The binder, a nanobody, covered a largely helical surface of the phosphate-specific transport system accessory protein PhoU from Actinomycetes. This surface mixed acidic, small polar and hydrophobic side chains and extended onto a short glycine-proline loop. All structures and outcomes described here came from a structure prediction model rather than from measurement, and real binding may differ.

Target sequence: MRDIFEAELTQLGQDLVAMAGRVEQAISSAGIALLTADLQLAESVIADDLAIDALERDLDDRCVRLLAQQQPVATDLRVVVSALRMSASLERMGDLARHVAQVARLRYPGTAVPAGLEPTFTQMQDAAVRVARRVATLLETRDMALAESIQQDDDLLDALHSDTFTAMLSGPWERSTQETVDVTLLGRYYERFGDHGVSVARRMVYLVTGDLADALDPAAVRGA

Starting nanobody: QLQLVESGGGLVQAGGSLRLSCTASGFVTGHGWFRQGPGKEREFVASIFAAQTIQYYADSVKGRFTISRDNAKNTLYLQMNSLKSEDTAVYYCATWVPRGPDGHYVFYMMYWGKGTRVTVSS

Predicted structure:
Amino acid sequence: MRDIFEAELTQLGQDLVAMAGRVEQAISSAGIALLTADLQLAESVIADDLAIDALERDLDDRCVRLLAQQQPVATDLRVVVSALRMSASLERMGDLARHVAQVARLRYPGTAVPAGLEPTFTQMQDAAVRVARRVATLLETRDMALAESIQQDDDLLDALHSDTFTAMLSGPWERSTQETVDVTLLGRYYERFGDHGVSVARRMVYLVTGDLADALDPAAVRGA
Amino acid sequence: QLQLVESGGGLVQAGGSLRLSCTASGFVTGHGWFRQGPGKEREFVASIFAAQTIQYYADSVKGRFTISRDNAKNTLYLQMNSLKSEDTAVYYCATWVPRGPDGHYVFYMMYWGKGTRVTVSS
Repeated sequence: MRDIFEAELTQLGQDLVAMAGRVEQAISSAGIALLTADLQLAESVIADDLAIDALERDLDDRCVRLLAQQQPVATDLRVVVSALRMSASLERMGDLARHVAQVARLRYPGTAVPAGLEPTFTQMQDAAVRVARRVATLLETRDMALAESIQQDDDLLDALHSDTFTAMLSGPWERSTQETVDVTLLGRYYERFGDHGVSVARRMVYLVTGDLADALDPAAVRGA
Repeated sequence: QLQLVESGGGLVQAGGSLRLSCTASGFVTGHGWFRQGPGKEREFVASIFAAQTIQYYADSVKGRFTISRDNAKNTLYLQMNSLKSEDTAVYYCATWVPRGPDGHYVFYMMYWGKGTRVTVSS
């Protein structure tokens, strides 16, 4: 009984690492598709999101079975609940990468990113890829220092998101309504991607420390 | 609750200079200056990026006005040189944040100061 339960917890961890790896690939490819107007790459990101969805469903089903059949308590309950929460956040990150790719596809053969904001979206993409990569490594290694790095890149995504509004609210903004809508949505997608990455990191801090207050405190994530 | 407090307005001779300040009471990410002249619509003056060293200026103020920010003091500045009578206006500091005072995302929320009056005499 205990050996079977521990094997299931090991599989949950492996499934989360696999999900995070696919999310990293999705956001990397989505941003390339966006910034280079690559239709075929955008289509592949959209199609491959089905695999992320399937992993999340399989992990959810496993977690529900474990709760129903093993009746875990204390530390074991924290692991199963945290796996559900992290799986949901990873699926959201996959969805957000798919949305970025969908905008790229919708504007092909043009681009959704105005020339004056290419540096801003390049930095958003670089930060989002770092978040996804560090989330995957954090899940695999439990290196708590990565949680602080994830928070720093999420703070950068917030500042870059604000900079898109600064550009659009400035008097020299001469872009079309469609370009304005696209920039607004893309900025929101990247900001939310970072938020969910921080959510996963905070859940991993909770699992390692066993202290919910530390897991929810941004200072704890930053190495306090 | 976020509050913006402008200062530095006053009466100045044409060709003179003023420096406006805007201090925020909470975290802010976006910053800009707007103005409203007598009988006119409020118009954009200048804005500055949070993450990059990029500034925007209205054509009417380029080369004469300089926007800057001091993040440690949570303060936005507008240095106004070579002032003209058409610069006479109430100057407003504005900030925009993606989150409201409760921390929930609100797409974007713009906060305005009460304004500081600048009068340029000939």

Residues are numbered sequentially along each chain, not by an antibody scheme. Each candidate carried one binder substitution and was compared with its parent, the best design at that point.

## Candidate 1: P98Y

Binder P98, which rested against target H161, was replaced by tyrosine. Predicted affinity decreased. Y98 found no lasting partner, and although binder V97 and F107 gained contacts, the adjacent R99 lost its salt bridges to target E191 and D195. The rigid proline may have helped hold the loop so that R99 faced these acids.

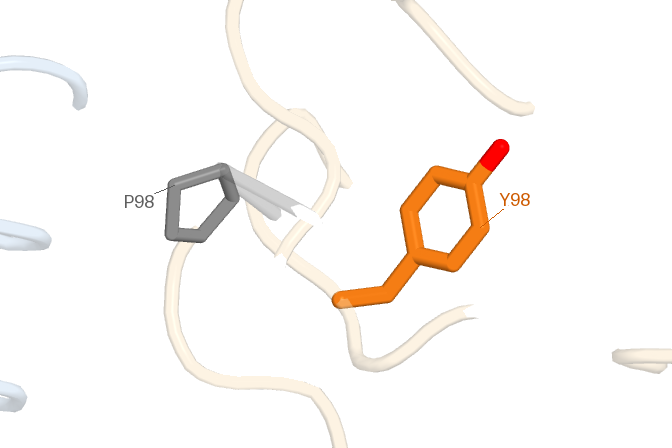
P98Y, with the parent laid onto the new pose, the old side chain gray and the new one orange; target residues, blue in close-ups, are too distant to appear here. Dashes in these pictures mark polar contacts in a single prediction; only those that persist from model to model count as bonds in the text.

## Candidate 2: Y105K

Binder Y105 hydrogen-bonded to target H161 and lay against R188 and E191. With lysine in its place, predicted binding was about the same, and the parent was kept. K105 formed salt bridges with target D154, D158 and E191, while binder R99 lost its own. The two positive side chains may have competed for one acidic patch, leaving no net gain.

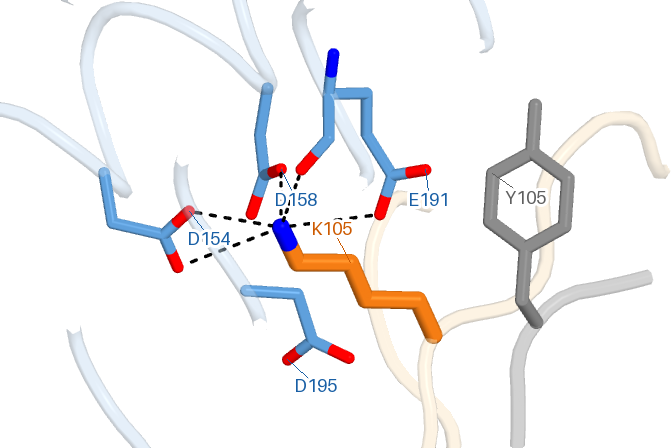
Y105K with target D154, D158, E191 and D195, the parent laid onto the new pose.

## Candidate 3: A51S

Serine replaced binder A51, which touched target L160 and made a backbone hydrogen bond to D163. The substitution was predicted to be harmless but offered no advantage, so alanine stayed. S51 only grazed target D163. A similarly small side chain was apparently tolerated, though the contacts did not explain why the lost interactions cost so little.

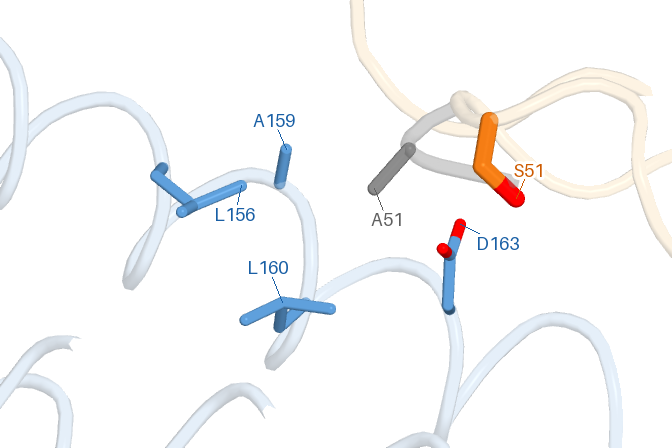
A51S beside target L156, A159, L160 and D163.

## Candidate 4: Y105E

Binder Y105, in contact with target H161, R188 and E191, was next changed to glutamate. Predicted affinity increased, and this candidate became the parent. E105 made no persistent contact with the target. Elsewhere, binder Q52 gained a hydrogen bond to target D163, and binder Y108 exchanged its packing against target L169 for H161. The benefit may have come indirectly from these adjustments, since the contacts at position 105 did not account for it.

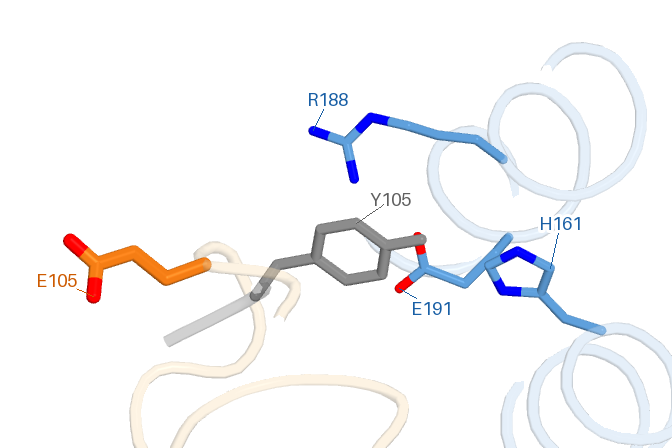
Y105E with target H161, R188 and E191.

## Candidate 5: Y108N

In the new parent, binder Y108 lay against target H161 and F165 and hydrogen-bonded to the histidine. Changing it to asparagine made predicted binding much weaker. N108 had no stable hold on the target, and binder Q52 lost its hydrogen bonds to target T120 and D163. A short amide probably could not match the reach and broad packing surface of the aromatic ring.

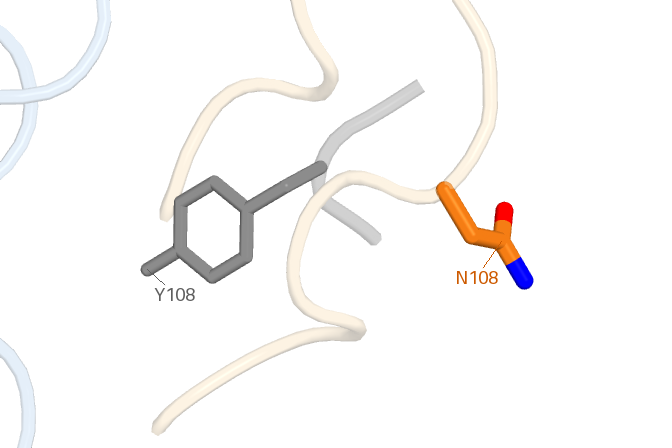
Y108N, with the parent laid onto the new pose and no target residue near enough to draw.

## Candidate 6: G30K

Lysine was introduced at binder G30, whose backbone hydrogen-bonded to target S162. The predicted effect was strongly negative, and the nanobody could no longer be placed reliably on the target. Glycine lets a backbone approach a helix closely, so a long side chain may simply have had no room.

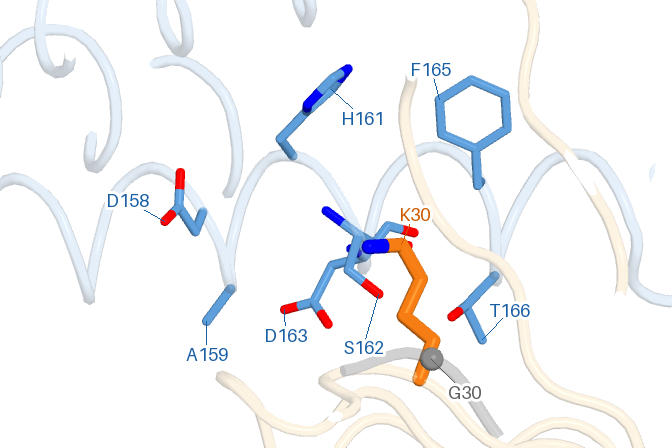
G30K laid onto the parent's pose, among target residues including H161, S162, D163 and T166.

## Candidate 7: H104P

Binder H104, which had no consistent contact with the target, was exchanged for proline. This was predicted to be harmful. P104 also stayed clear of the target, but the pose moved. Binder P98 and Y108 gained packing, whereas binder A51 lost its contacts with target A159, L160 and D163. Proline restricts the backbone and may have reshaped the loop enough to disturb another part of the interface.

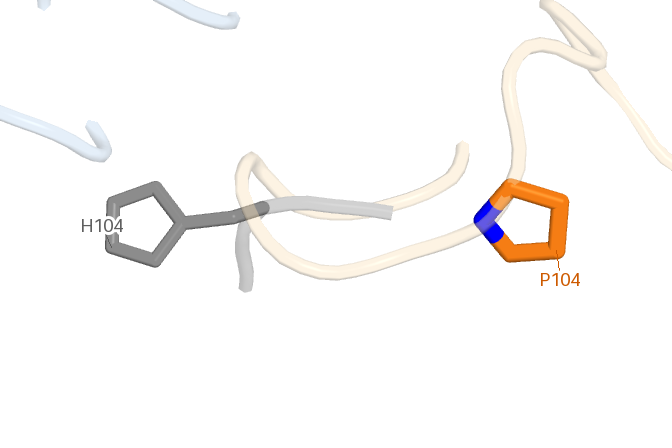
H104P, with the parent laid onto the new pose and no target residue within drawing range.

## Candidate 8: W96L

Leucine replaced binder W96, which covered target F165, T166 and L169 and hydrogen-bonded to T166. Predicted binding was weaker. L96 still touched F165 and T166, but it neither reached L169 nor kept the hydrogen bond. Binder T29 and G30 also lost their bonds to target S162. Hydrophobicity alone seemed insufficient where tryptophan had supplied both a wide ring and a hydrogen-bond donor.

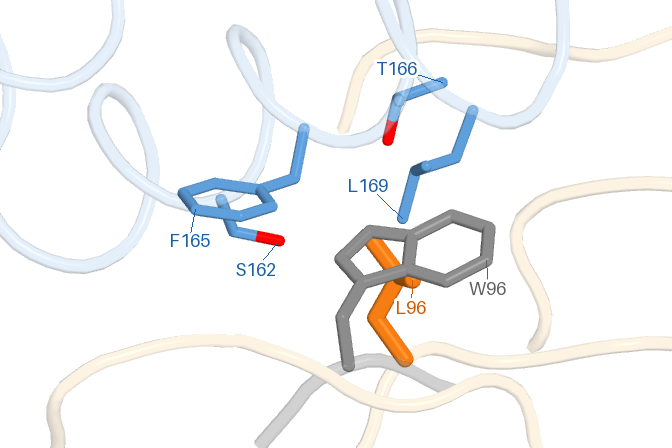
W96L against target S162, F165, T166 and L169.

## Candidate 9: R99F

Binder R99, which in this parent formed salt bridges with target D154, D158 and D195, was changed to phenylalanine. Predicted affinity decreased, and F99 settled against no target residue. An uncharged ring cannot pair with carboxylates as arginine does, so the loss of charge complementarity was the likely cause.

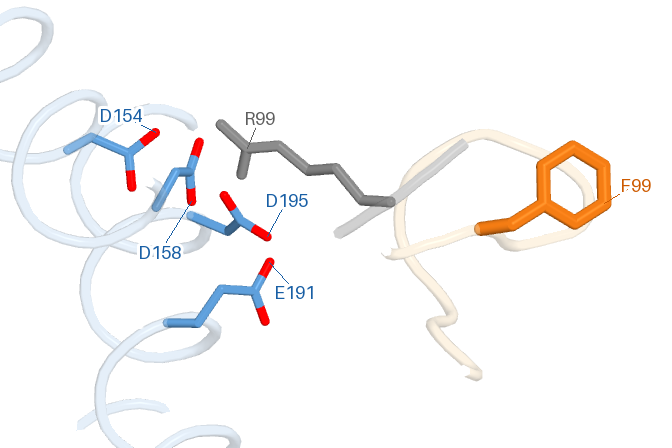
R99F with target D154, D158, E191 and D195.

## Candidate 10: S47I

Binder S47 hydrogen-bonded to target S170, at the end of a helix. Isoleucine at this position was predicted to be very harmful. No dependable pose emerged, so new contacts could not be assigned. The substitution removed a hydroxyl and added branched bulk, and either could have upset a close polar contact.

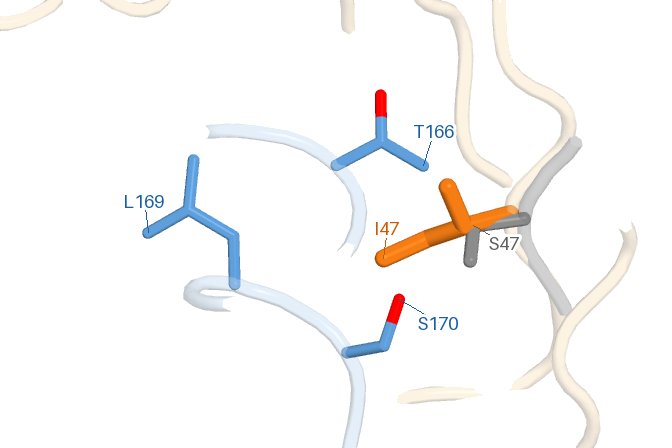
S47I laid onto the parent's pose, near target T166, L169 and S170.

## Candidate 11: S47N

The same binder serine, the partner of target S170, was then replaced by asparagine. Predicted affinity decreased sharply, and the placement of the nanobody was again uncertain. Asparagine can form hydrogen bonds, so polarity alone did not appear to be enough. Together, the two substitutions suggested a need for serine's small size or its particular hydroxyl geometry.

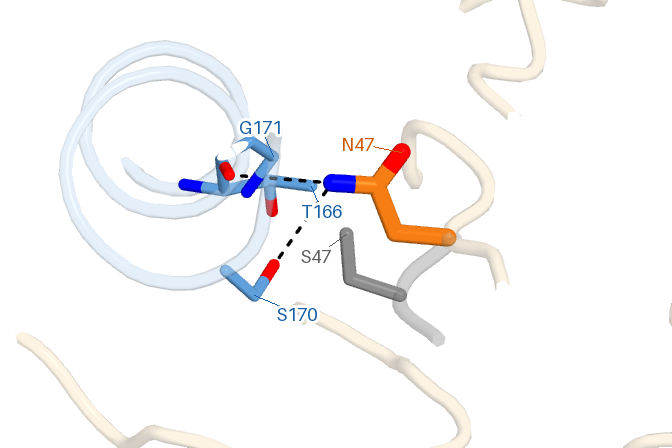
S47N near target T166, S170 and G171.

## Candidate 12: A51L

Leucine was placed at binder A51, which now touched target A159 and L160 and bonded through its backbone to D163. The predicted effect was negative. L51 reached target L156 and kept L160, but gave up A159 and the backbone bond. Binder Q52 also lost its hydrogen bonds, and binder R99 its salt bridge to target D158. Given that serine had been tolerated, the larger leucine probably pushed this loop away from the helix.

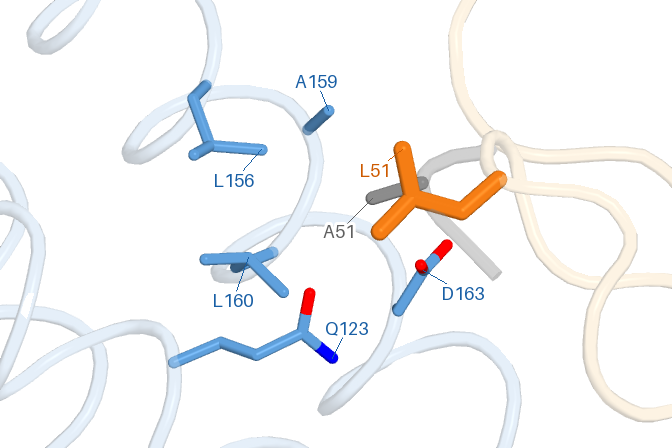
A51L among target Q123, L156, A159, L160 and D163.

## Candidate 13: F49L

Binder F49 lay across target D163, T166 and A167 before being changed to leucine. Predicted binding was far weaker, and the model gave no trustworthy arrangement of the complex. The flat ring probably covered this stretch of helix in a way that a smaller, branched side chain could not.

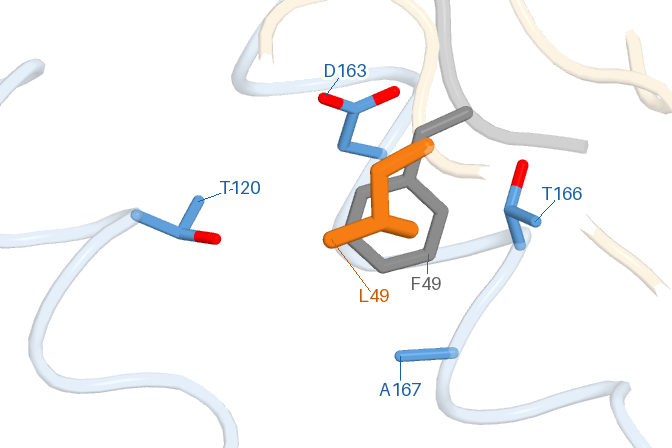
F49L with target T120, D163, T166 and A167.

## Candidate 14: Q52S

Binder Q52, which hydrogen-bonded to target T120 and D163, was shortened to serine. The substitution was predicted to be helpful and was retained. S52 made only marginal contact with D163, and binder T29 and G30 lost their bonds to target S162, but binder F49 gained packing against target L117. The smaller residue may have let that ring settle more fully, although the contacts only partly explained the gain.

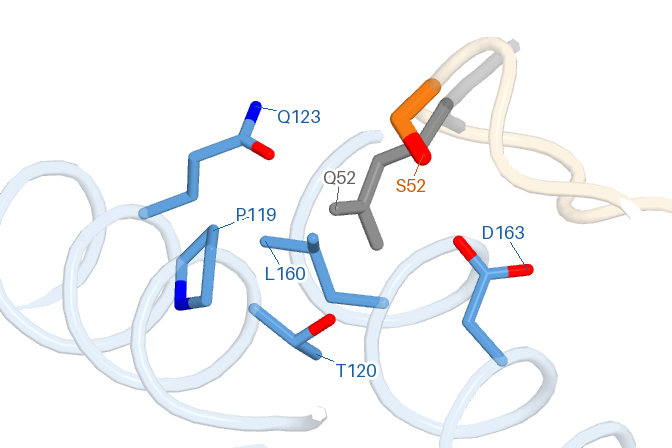
Q52S near target P119, T120, Q123, L160 and D163.

## The resulting interface

The best design was Y105E+Q52S. Its predicted binding was much stronger than that of the starting nanobody, and its interface was modelled with confidence.

Final nanobody: QLQLVESGGGLVQAGGSLRLSCTASGFVTGHGWFRQGPGKEREFVASIFAASTIQYYADSVKGRFTISRDNAKNTLYLQMNSLKSEDTAVYYCATWVPRGPDGHEVFYMMYWGKGTRVTVSS

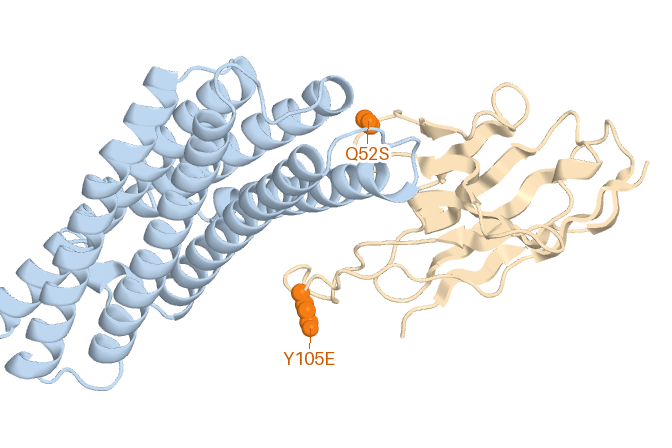
The whole final complex, with the target pale blue, the binder pale orange and the side chains of binder S52 and E105 as orange spheres.

The predictions favored aromatic side chains along the target helix that includes H161 to S170. Binder F49 covered target D163, T166 and A167, binder W96 covered target F165, T166 and L169, and binder Y108 met target H161 and F165. Around these rings, they favored a small hydroxyl at binder position 47 for target S170, and a positive charge at binder position 99 for the acidic patch around target D158 and E191. Close approaches appeared to suit small binder residues: glycine at 30, alanine or serine at 51, and serine at 52. Glutamate was preferred at binder position 105 despite having no lasting partner, so more direct contacts did not always mean stronger predicted binding.

The predictions argued against trading the binder's interface rings for smaller side chains, adding bulk at positions 30, 47 or 51, or replacing R99 with a hydrophobic ring. They also disfavored removing the proline at binder position 98 or introducing one at 104, probably because the shape of that loop helped position the rest of the interface.